# An antibody Fv against a DUF4426 domain protein

How can one binding surface suit both acids and bases while also gripping a loop with almost no side chains? This site on a DUF4426 domain-containing protein from Pseudomonadota posed that problem. Its strands mixed opposite charges with small nonpolar residues, and the adjoining loop was rich in glycine, offering mostly backbone.

Target sequence: MIAFFTAILFGLGASAAELAQQSSQAGGVTVRVKPADVSGKAATWSFQVVLDTHSGDLSDDLAAAAVIVDAGGKKYSAVGWEGDAPGGHHRKGVLRFKAPSPRPHSIELRIQRPGEAAPRAFRWQLK

Starting Fv, heavy and light variable domains: VH: QVQLVQSGSEVKKPGASVTVSCKASGYGVTRRAIHWVRQAPGQGLEWIGWIFIIIPLDNYGQKFEDRVSMTRETSISTAYMELRSLRSDDTAVYYCLTMMYDGGSLFVYWGQGTLVTVSS VL: DIQMTQSPSTLSASVGDRVTITCRASQTVKNYLAWYQQKPGKAPNILIYKASNLANGVPARFSGGGSGTEFTLTISGLQPDDFATYYCQQDFKDPRTFGQGTKVEIK

Predicted complex (target, then binder):
């Protein structure tokens, strides 16, 4: 297990831990996500996403499967995926969103994988 | 205005390596994937791989995986593609390109191409 | 790999003609199909993406159709600027692959 620890940075300042990679492992599929550009000046926000499995086929339509949710429950759909095409045991790329307006203090990225009962959830605090 | 400018033509011997550069300019272009394709003389197009300039992600086709390296230099907005162990059938024009949406329409911007000639 | 096969390989036509180029994929690519135009000595230019959407600045005489394994590019009212080589490309599975090309020549 490779874990980025936002908790390790607790009390020292939050900038690197604030944008740390997060991981979800379930059903034989690991999903890792890291914010790439969520700055206040960006017109689009981007997230690095890596999916791995030992079995099955990673056929997700990631742009359709992903939303950002702010603390008030407002949802923002992805505008696109750039990277590896559907299929295979390993996929990497970038999910893109129109930047939420107004800029939220926290966000949750949810990815609904085919056949899973609940979306994978990834959370960050923003400045 | 988005623009992709590539390095100049190269003549190489079999077994050598070549690096082609692609300098990107224009708003937002460094946040998009830069794709590499090649075209042998009189032939069709062949996809090689993709790289982001400011995001540490890249991938390339399995045909190339042991001979290709893709790198980036963010301070000068430049992507690089290195092809090693060159063979005569690597002779081609190498292009970089990027895809961007503006106002709901797709734009695809191409570099001018870099001719790599591999001959003994 | 998904094989992309275009027909015809060469097409002779006159200004004003309606021409149709076909592209067949060896397995489904859904609607992840693009068409490119290339003139000698130049990089390709995109015409159509997602099977039927015109890219920016592309004249309305170009249209794309099809899904799954069978796709068409149609040029209605061929113009002098349209004599070029056309490629289809699938963007559904890696490696992304191109058709072998269709050269449209003046009759």
């Amino acid at each position: 297990m490779i874990a980025f620890f936002t908790a390790i940075l607790f009390g020292l300042g939050a900038s690197a831990a604030e944008l740390a990679q997060q991981s979800s492992q379930a059903g034989g599929v690991t999903v890792r996500v890291k914010p790439a550009d969520v700055s206040g000046k960006a017109a689009t926000w981007s997230f690095q996403v890596v999916l791995d499995t030992h079995s099955g086929d990673l056929s997700d339509d990631l742009a359709a499967a992903a939303v950002i949710v702010d603390a008030g429950g407002k949802k923002y759909s992805a505008v696109g995926w750039e990277g590896d095409a559907p299929g295979g045991h390993h996929r990497k790329g970038v999910l893109r969103f129109k930047a939420p307006s107004p800029r939220p203090h926290s966000i949750e990225l949810r990815i609904q994988r085919p056949g899973e009962a609940a979306p994978r959830a990834f959370r960050w605090q923003l400045k | 205005q988005v623009q992709l400018v590539q390095s100049g033509s190269e003549v190489k011997k079999p077994g050598a390596s070549v690096t082609v550069s692609c300098k990107a300019s224009g708003y937002g272009v460094t946040r998009r994937a830069i794709h590499w394709v090649r075209q042998a003389p009189g032939q069709g197009l062949e996809w090689i791989g993709w790289i982001f300039i400011i995001i540490p992600l890249d991938n390339y086709g399995q045909k190339f995986e042991d001979r290709v390296s893709m790198t980036r230099e963010t301070s000068i907005s430049t992507a690089y593609m290195e092809l090693r162990s060159l063979r005569s059938d690597d002779t081609a024009v190498y292009y970089c390109l990027t895809m961007m949406y503006d106002g709901g329409s797709l734009f695809v911007y191409w570099g001018q191409g870099t001719l790599v000639t591999v001959s003994s | 790999d998904i094989q992309m096969t275009q027909s015809p390989s060469t097409l002779s036509a006159s200004v004003g003609d309606r021409v149709t180029i076909t592209c067949r994929a060896s397995q489904t690519v859904k609607n992840y199909l693009a068409w490119y135009q290339q003139k000698p000595g130049k990089a390709p230019n995109i015409l159509i993406y997602k099977a039927s959407n015109l890219a920016n600045g592309v004249p309305a005489r170009f249209s794309g159709g099809g899904s799954g394994t069978e796709f068409t590019l149609t040029i209605s009212g061929l113009q002098p600027d349209d004599f070029a080589t056309y490629y289809c490309q699938q963007d559904f599975k890696d490696p992304r692959t191109f058709g072998q090309g269709t050269k449209v020549e003046i009759k």

Numbering runs sequentially along each chain. All structures and outcomes here were computed, with predicted complexes assessed at their interface, and none was measured. Each mutant was built on and compared with the baseline, the best design up to that point.

At the start, heavy Arg31 and Arg32 formed salt bridges with target Asp37 and Glu82. Heavy CDR-H2 lay across the strands around target Gln48, Lys92 and Val94, while light CDR-L3 met the loop around target Asp84.

## CDR-H2, CDR-L3 and the region around target Asp84

Heavy Phe52Gly/light Asp94Leu was predicted to destabilize the complex severely. Heavy Phe52 had packed against target Glu82 and Val94. Light Asp94 had hydrogen bonded to the backbone of target Ala85, though it sat near the like charge of target Asp84. Glycine offers nothing to pack with and leucine's side chain cannot hydrogen bond, but no reliable pose emerged to show which mattered.

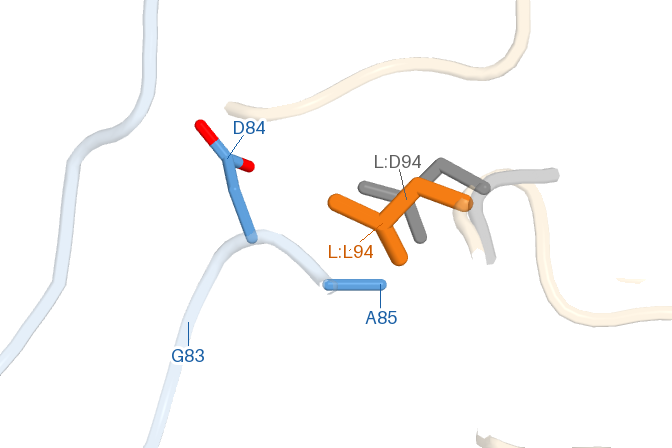
Light Asp94Leu overlaid on the baseline pose near target Gly83, Asp84 and Ala85, with the old side chain gray, the new one orange and target residues blue. Only one of the repeated predictions is pictured each time, with dashes for its possible hydrogen bonds; only those that persist from model to model count as bonds in the text.

Heavy Ile54Arg/light Asp91Glu/light Lys93Tyr gave a predicted gain and became the baseline. Light Lys93 had only grazed target Ala85 and Pro86, whereas tyrosine hydrogen bonded to target Asp57 and packed against Pro86 and Gly87. A flat ring tipped with a hydroxyl plausibly suits exposed backbone beside an acid. Light Glu91 just brushed target Ala85, and heavy position 54 made no lasting contact in either form, although neither edit can be ruled out as a contributor.

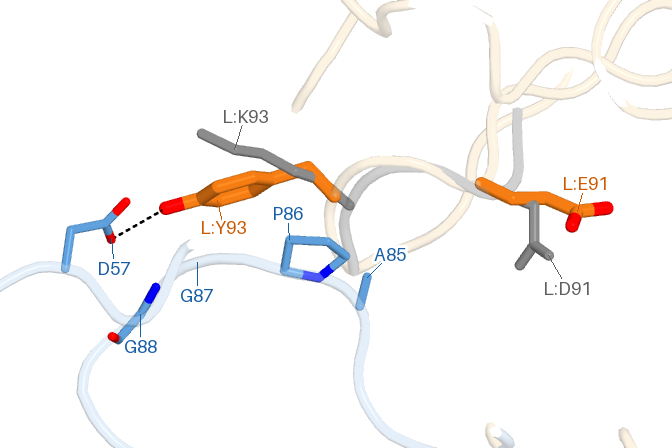
Light Lys93Tyr and Asp91Glu with target Asp57 and Ala85 through Gly88.

Heavy Trp50Tyr/light Tyr93Asn/light Asp94Tyr underperformed badly in silico. Heavy Trp50 had packed on target Gly83 and Lys92 and hydrogen bonded to Asp84. Tyrosine has a smaller ring and places its donor differently, and both light edits also replaced hydrogen-bonding residues. The mutant could not be placed with confidence, so its new contacts were unknown.

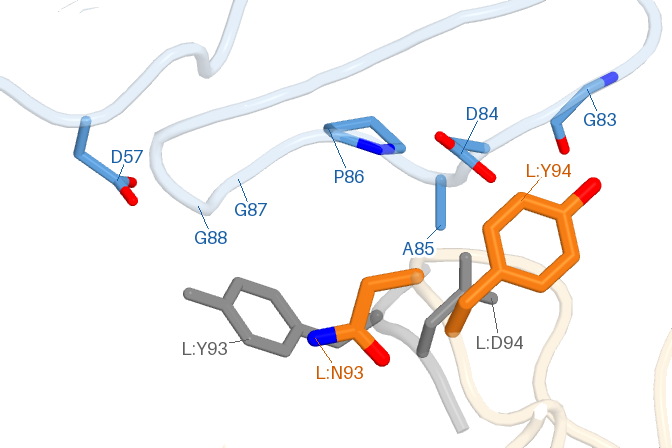
Light Asp94Tyr and Tyr93Asn overlaid on the baseline pose beside target Asp57 and Gly83 through Gly88.

Heavy Ile55Val/light Tyr93Lys left predicted stability essentially unchanged and was not kept. Heavy Ile55 had packed against target Ala36, Gln48 and Val94, but the shorter valine retained only Gln48. Light Lys93 gave up the tyrosine's hydrogen bond and packing. Heavy Trp50 gained contact with target Asp84, yet the contacts hardly explain the tie. It cautions against crediting the earlier gain to tyrosine alone.

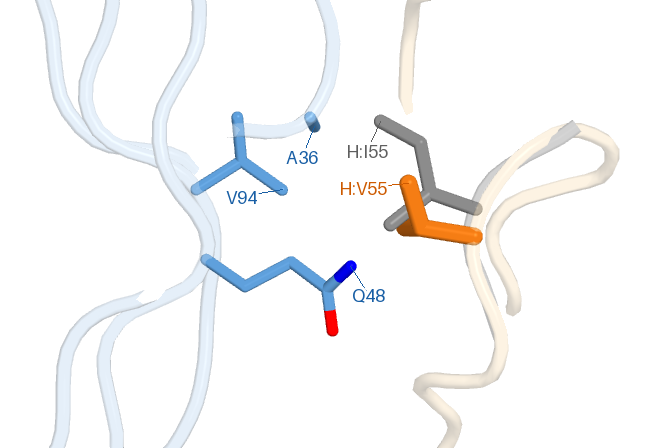
Heavy Ile55Val with target Ala36, Gln48 and Val94.

Light Lys30Arg/light Asp94Asn was predicted to stabilize the complex, and both edits were carried forward. In CDR-L1, Arg30 hydrogen bonded to target Ser59, where lysine had made no stable contact. Light Asn94 kept the bond to the target Ala85 backbone and added one to Asp84. An amide is about the size of a carboxylate but can donate hydrogen bonds, so it probably turned a repulsive neighbor into a partner. Light Tyr32 and Phe92 also gained packing, on target Pro86 and Ser59 respectively.

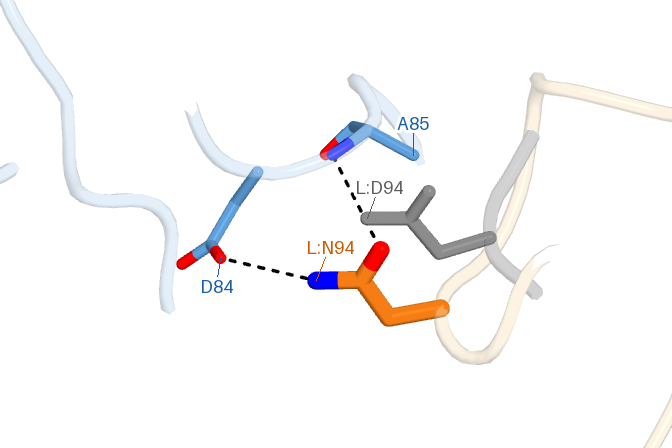
Light Asp94Asn with target Asp84 and Ala85.

## The heavy chain along the strands

Heavy Arg32Thr/heavy Leu57Ser brought a predicted loss. Threonine still touched target Glu82 but could not replace the arginine's salt bridge. Heavy Leu57 had packed on target Lys92 and Gly93, whereas serine only skimmed the strands. Losing the ion pair, the nonpolar cover or both apparently outweighed relief from the like charge of target Arg96 and a new bond from the heavy Pro56 backbone to target Gln48.

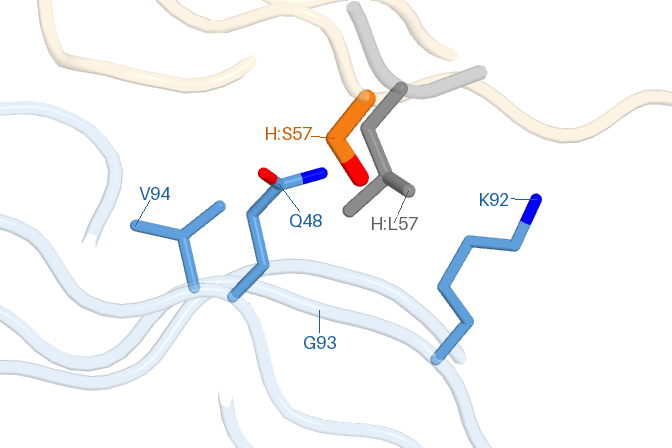
Heavy Leu57Ser with target Gln48, Lys92, Gly93 and Val94.

Heavy Pro56Thr/heavy Asn59Asp also underperformed in silico. Heavy position 56 made only glancing contact with target Gln48 either way. Heavy Asn59 had hydrogen bonded to target Asp84, and aspartate replaced that bond with a close approach of like charges. Repulsion is a plausible cause, even with target Lys92 alongside, though removing proline may also have loosened CDR-H2.

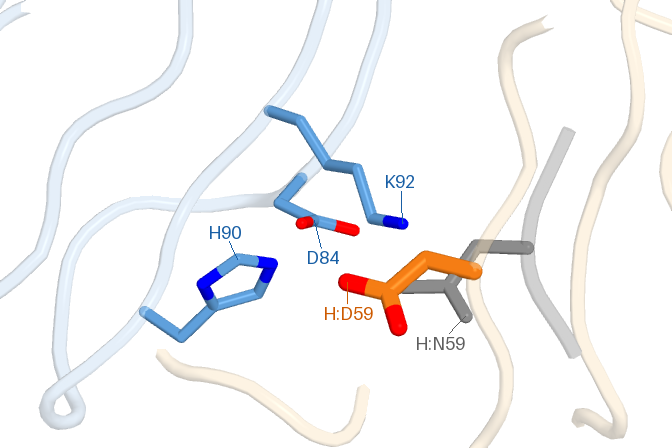
Heavy Asn59Asp with target Asp84, His90 and Lys92.

Heavy Phe52Gly/light Tyr93Arg produced a large predicted loss. The edits removed the heavy-chain ring on target Glu82 and Val94 and the light-chain ring on target Asp57 and Gly87. Arginine might in principle pair with Asp57, but there was no trustworthy pose to inspect. Both mutants with heavy Gly52 had lost their pose, suggesting that this position needed a side chain.

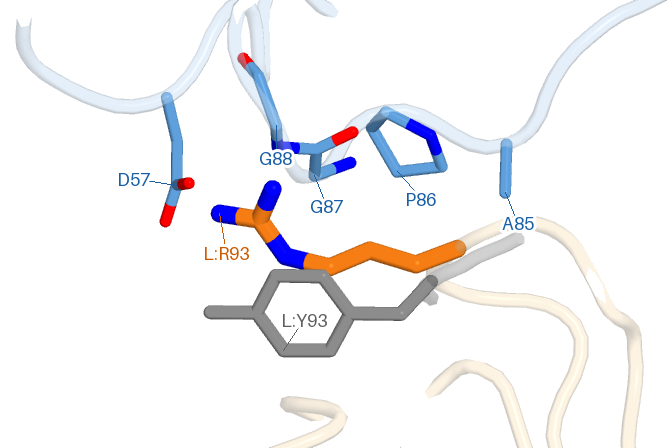
Light Tyr93Arg overlaid on the baseline pose near target Asp57 and Ala85 through Gly88.

Heavy Arg31His/light Tyr93Ser was predicted to destabilize the complex strongly. Histidine, shorter and mostly uncharged, packed on target Asp37 without the arginine's salt bridge. Light Ser93 lost the bond to target Asp57 and scarcely reached Ala85. New hydrogen bonds involving the heavy His31 backbone and heavy Tyr27 apparently could not make up for weaker pairing with both target acids.

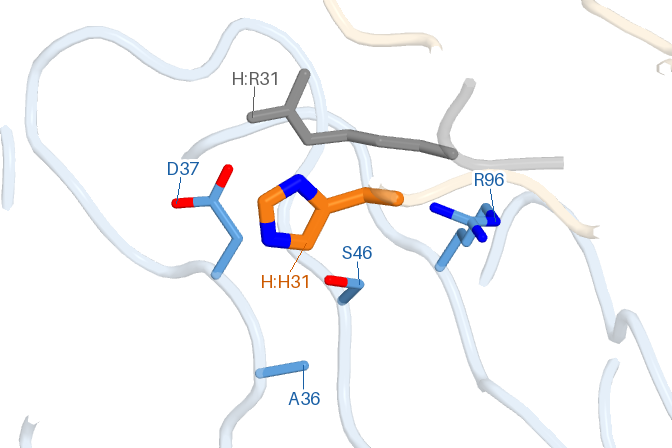
Heavy Arg31His with target Ala36, Asp37, Ser46 and Arg96.

## CDR-L3 at target Gly87, and the heavy-chain loops

Heavy Pro56Tyr/light Phe92Val fell far below the baseline in silico. Like proline, heavy Tyr56 hardly met target Gln48. Light Phe92 had packed on target Ser59, Pro86 and Gly87, and its backbone had hydrogen bonded to that of Gly87. Valine packed on target Ala85 and Gly87 but lost this bond, perhaps because its branched side chain shifted the loop. Heavy Arg32, Ala33 and Trp50 each lost some packing too.

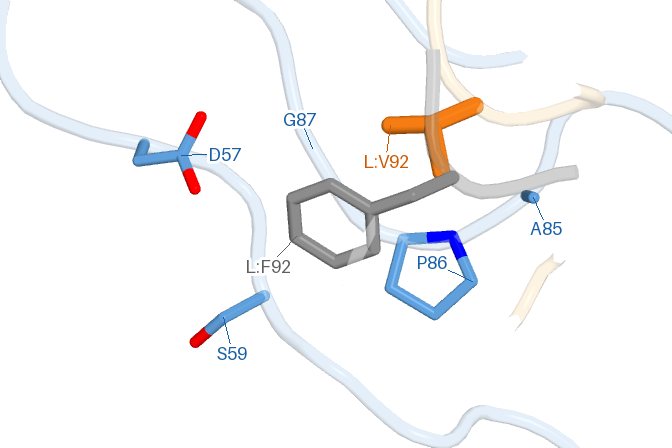
Light Phe92Val with target Asp57, Ser59 and Ala85 through Gly87.

Heavy Tyr27Glu/light Phe92Leu likewise gave a steep predicted loss. Light Leu92 packed only on target Pro86, and the backbone bond to Gly87 again disappeared, as did the bond from light Arg30 to target Ser59. Heavy Tyr27 had merely brushed target Ala43 and glutamate made no persistent contact, so any cost from that edit was not evident at the interface.

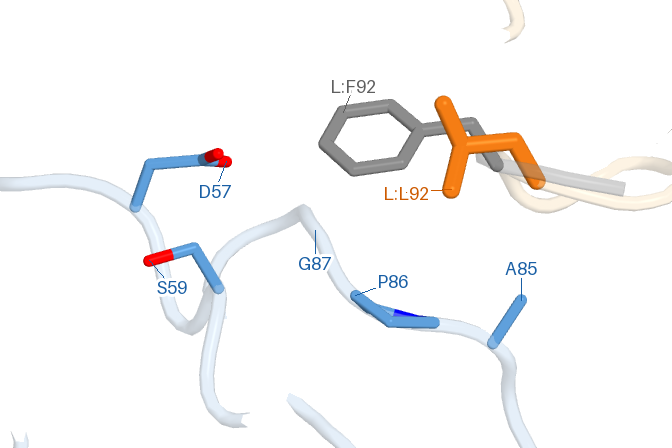
Light Phe92Leu with target Asp57, Ser59 and Ala85 through Gly87.

Heavy Phe52Ile/light Phe92Ala outperformed the baseline in silico and replaced it. Heavy Ile52 let go of target Glu82 but kept the nonpolar contact with Val94. Light Ala92 lost the ring's packing yet preserved the backbone bond to target Gly87, and light Arg30 switched from target Ser59 to the Pro86 backbone. Phenylalanine and alanine both held the Gly87 bond while valine and leucine did not, suggesting that backbone placement mattered more than size. Reduced packing does not itself explain the gain, and neither edit was tested alone.

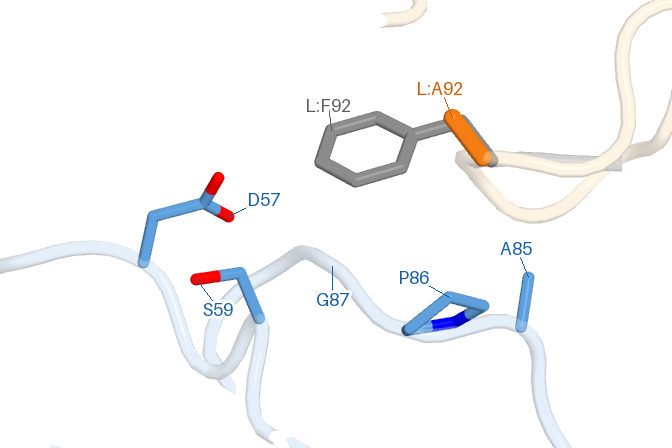
Light Phe92Ala with target Asp57, Ser59 and Ala85 through Gly87.

## The light chain along the glycine-rich loop

Light Tyr32Thr/light Glu91Ser/light Tyr93Lys was predicted to destabilize the complex markedly. Light Thr32 lost the ring's contact with target Pro86, and light Lys93 lost the hold on target Asp57, Gly87 and Gly88. Light position 91 stayed marginal. The bonds from light Arg30 and Ala92 to the loop backbone vanished as well. Since Lys93 had been tolerated in an earlier mutant, the accompanying edits or the changed baseline probably mattered.

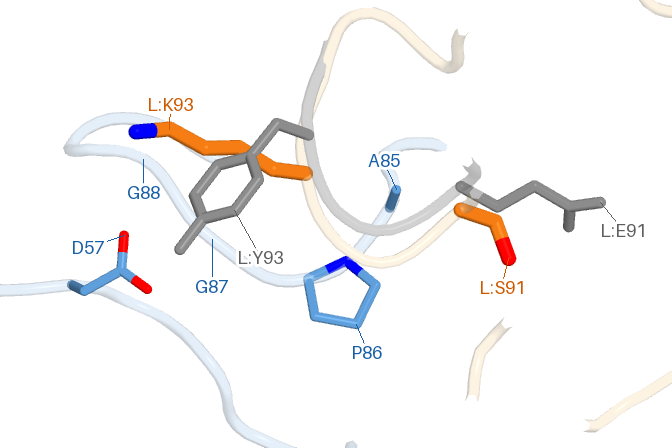
Light Tyr93Lys and Glu91Ser with target Asp57 and Ala85 through Gly88.

Light Glu91Thr/light Tyr93Asp resulted in a large predicted loss. Light Thr91, like glutamate, only grazed target Ala85 and Pro86. Light Asp93 had little contact with the loop and no bond to target Asp57. A short acid is a poor substitute for a ring that donates a hydrogen bond to another acid, although an indirect effect from position 91 remained possible.

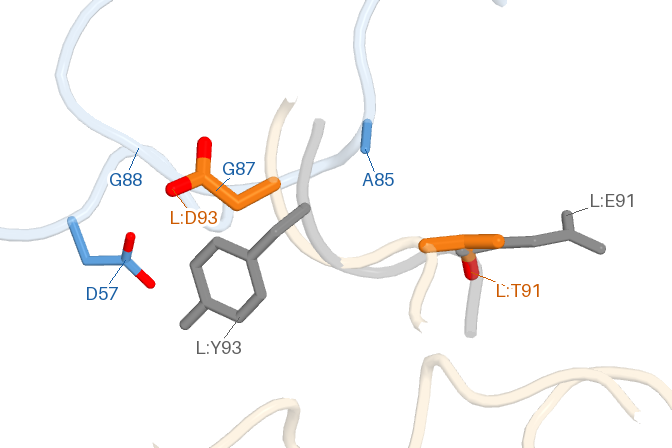
Light Tyr93Asp and Glu91Thr with target Asp57, Ala85, Gly87 and Gly88.

Heavy Gly104Asp/light Asn94Asp underperformed by a wide margin in silico. Light Asp94 restored the like charge beside target Asp84 in place of a hydrogen bond, and light Arg30, Ala92 and Tyr93 all lost their hydrogen bonds to the target. This supported the case for an amide at light 94. Heavy position 104 had no consistent target contact in either form, but replacing glycine could have strained CDR-H3.

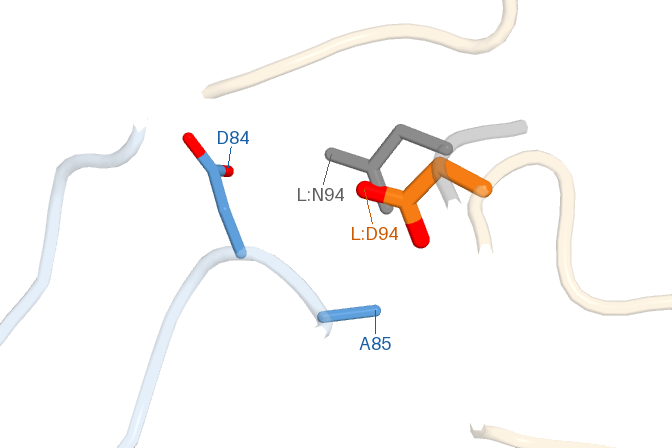
Light Asn94Asp with target Asp84 and Ala85.

## Target Asp37, Glu82 and Asp84 and their surroundings

Heavy Arg31Lys/heavy Arg32Gln led to a major predicted loss. Lysine kept the salt bridge to target Asp37 and added a bond to the Thr44 backbone. Glutamine hydrogen bonded to target Glu82 and Arg96 but gave up the salt bridge. That missing ion pair, also absent with heavy Thr32, is a reasonable suspect, though the contacts do not account for so large a drop.

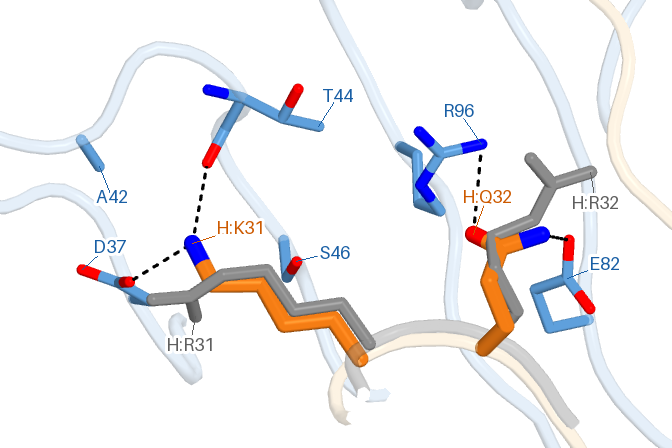
Heavy Arg31Lys and Arg32Gln with target Asp37, Thr44, Glu82 and Arg96.

Heavy Trp50Thr/light Arg30Asn/light Ala92Leu was predicted to destabilize the complex greatly. Heavy Trp50 had covered target Gly83, Asp84, Lys92 and Gly93, a span beyond threonine's reach. Light Arg30 and Ala92 had bonded to the backbones of target Pro86 and Gly87. The modelled pose was too uncertain to show what survived or to single out one edit.

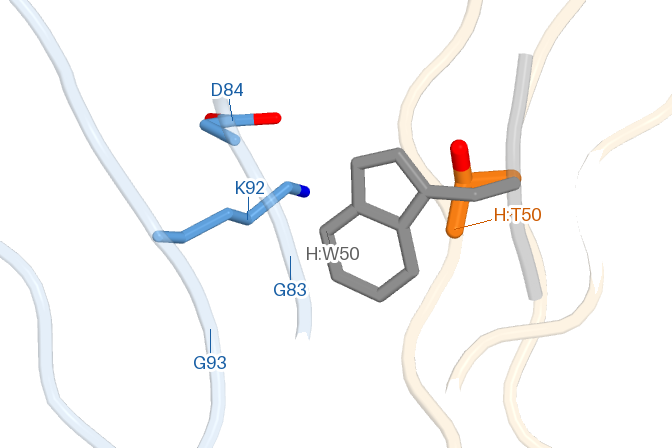
Heavy Trp50Thr overlaid on the baseline pose with target Gly83, Asp84, Lys92 and Gly93.

## What this target wants from a binder

The best design combined heavy Phe52Ile/Ile54Arg with light Lys30Arg/Asp91Glu/Phe92Ala/Lys93Tyr/Asp94Asn. It far outperformed the starting Fv in silico and had a confidently predicted interface.

Final Fv: VH: QVQLVQSGSEVKKPGASVTVSCKASGYGVTRRAIHWVRQAPGQGLEWIGWIIIRIPLDNYGQKFEDRVSMTRETSISTAYMELRSLRSDDTAVYYCLTMMYDGGSLFVYWGQGTLVTVSS VL: DIQMTQSPSTLSASVGDRVTITCRASQTVRNYLAWYQQKPGKAPNILIYKASNLANGVPARFSGGGSGTEFTLTISGLQPDDFATYYCQQEAYNPRTFGQGTKVEIK

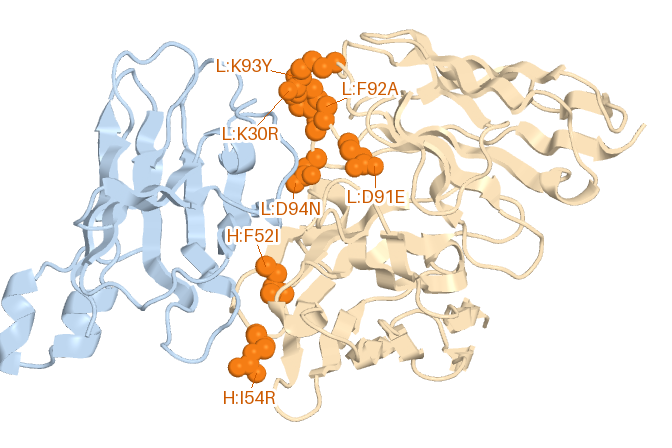
The final complex, with the target pale blue, the binder pale orange and side chains that differ from the start shown as orange spheres.

On the strands, the predictions favored arginines at heavy 31 and 32 to pair with target Asp37 and Glu82. They also favored a nonpolar side chain at heavy 52 against target Val94, with heavy Ile55 and Leu57 providing nearby cover, although a mutant with Val55 was tolerated. Around target Asp84 they favored neutral hydrogen-bond donors: the broad ring of heavy Trp50 and the amides of heavy Asn59 and light Asn94.

Along the glycine-rich loop, the favored arrangement had light Arg30 reaching the target Pro86 backbone, light Tyr32 packing on that proline, and light Ala92 bonding backbone to backbone with target Gly87. Light Tyr93 linked this loop to target Asp57, though its benefit seemed to depend on context.

The predictions argued against acids at heavy 59 and light 93 or 94, glycine at heavy 52, smaller residues at heavy 50, valine or leucine at light 92, and loss of either heavy-chain salt bridge. Because every mutant combined edits, these preferences remain inferences about a computed complex.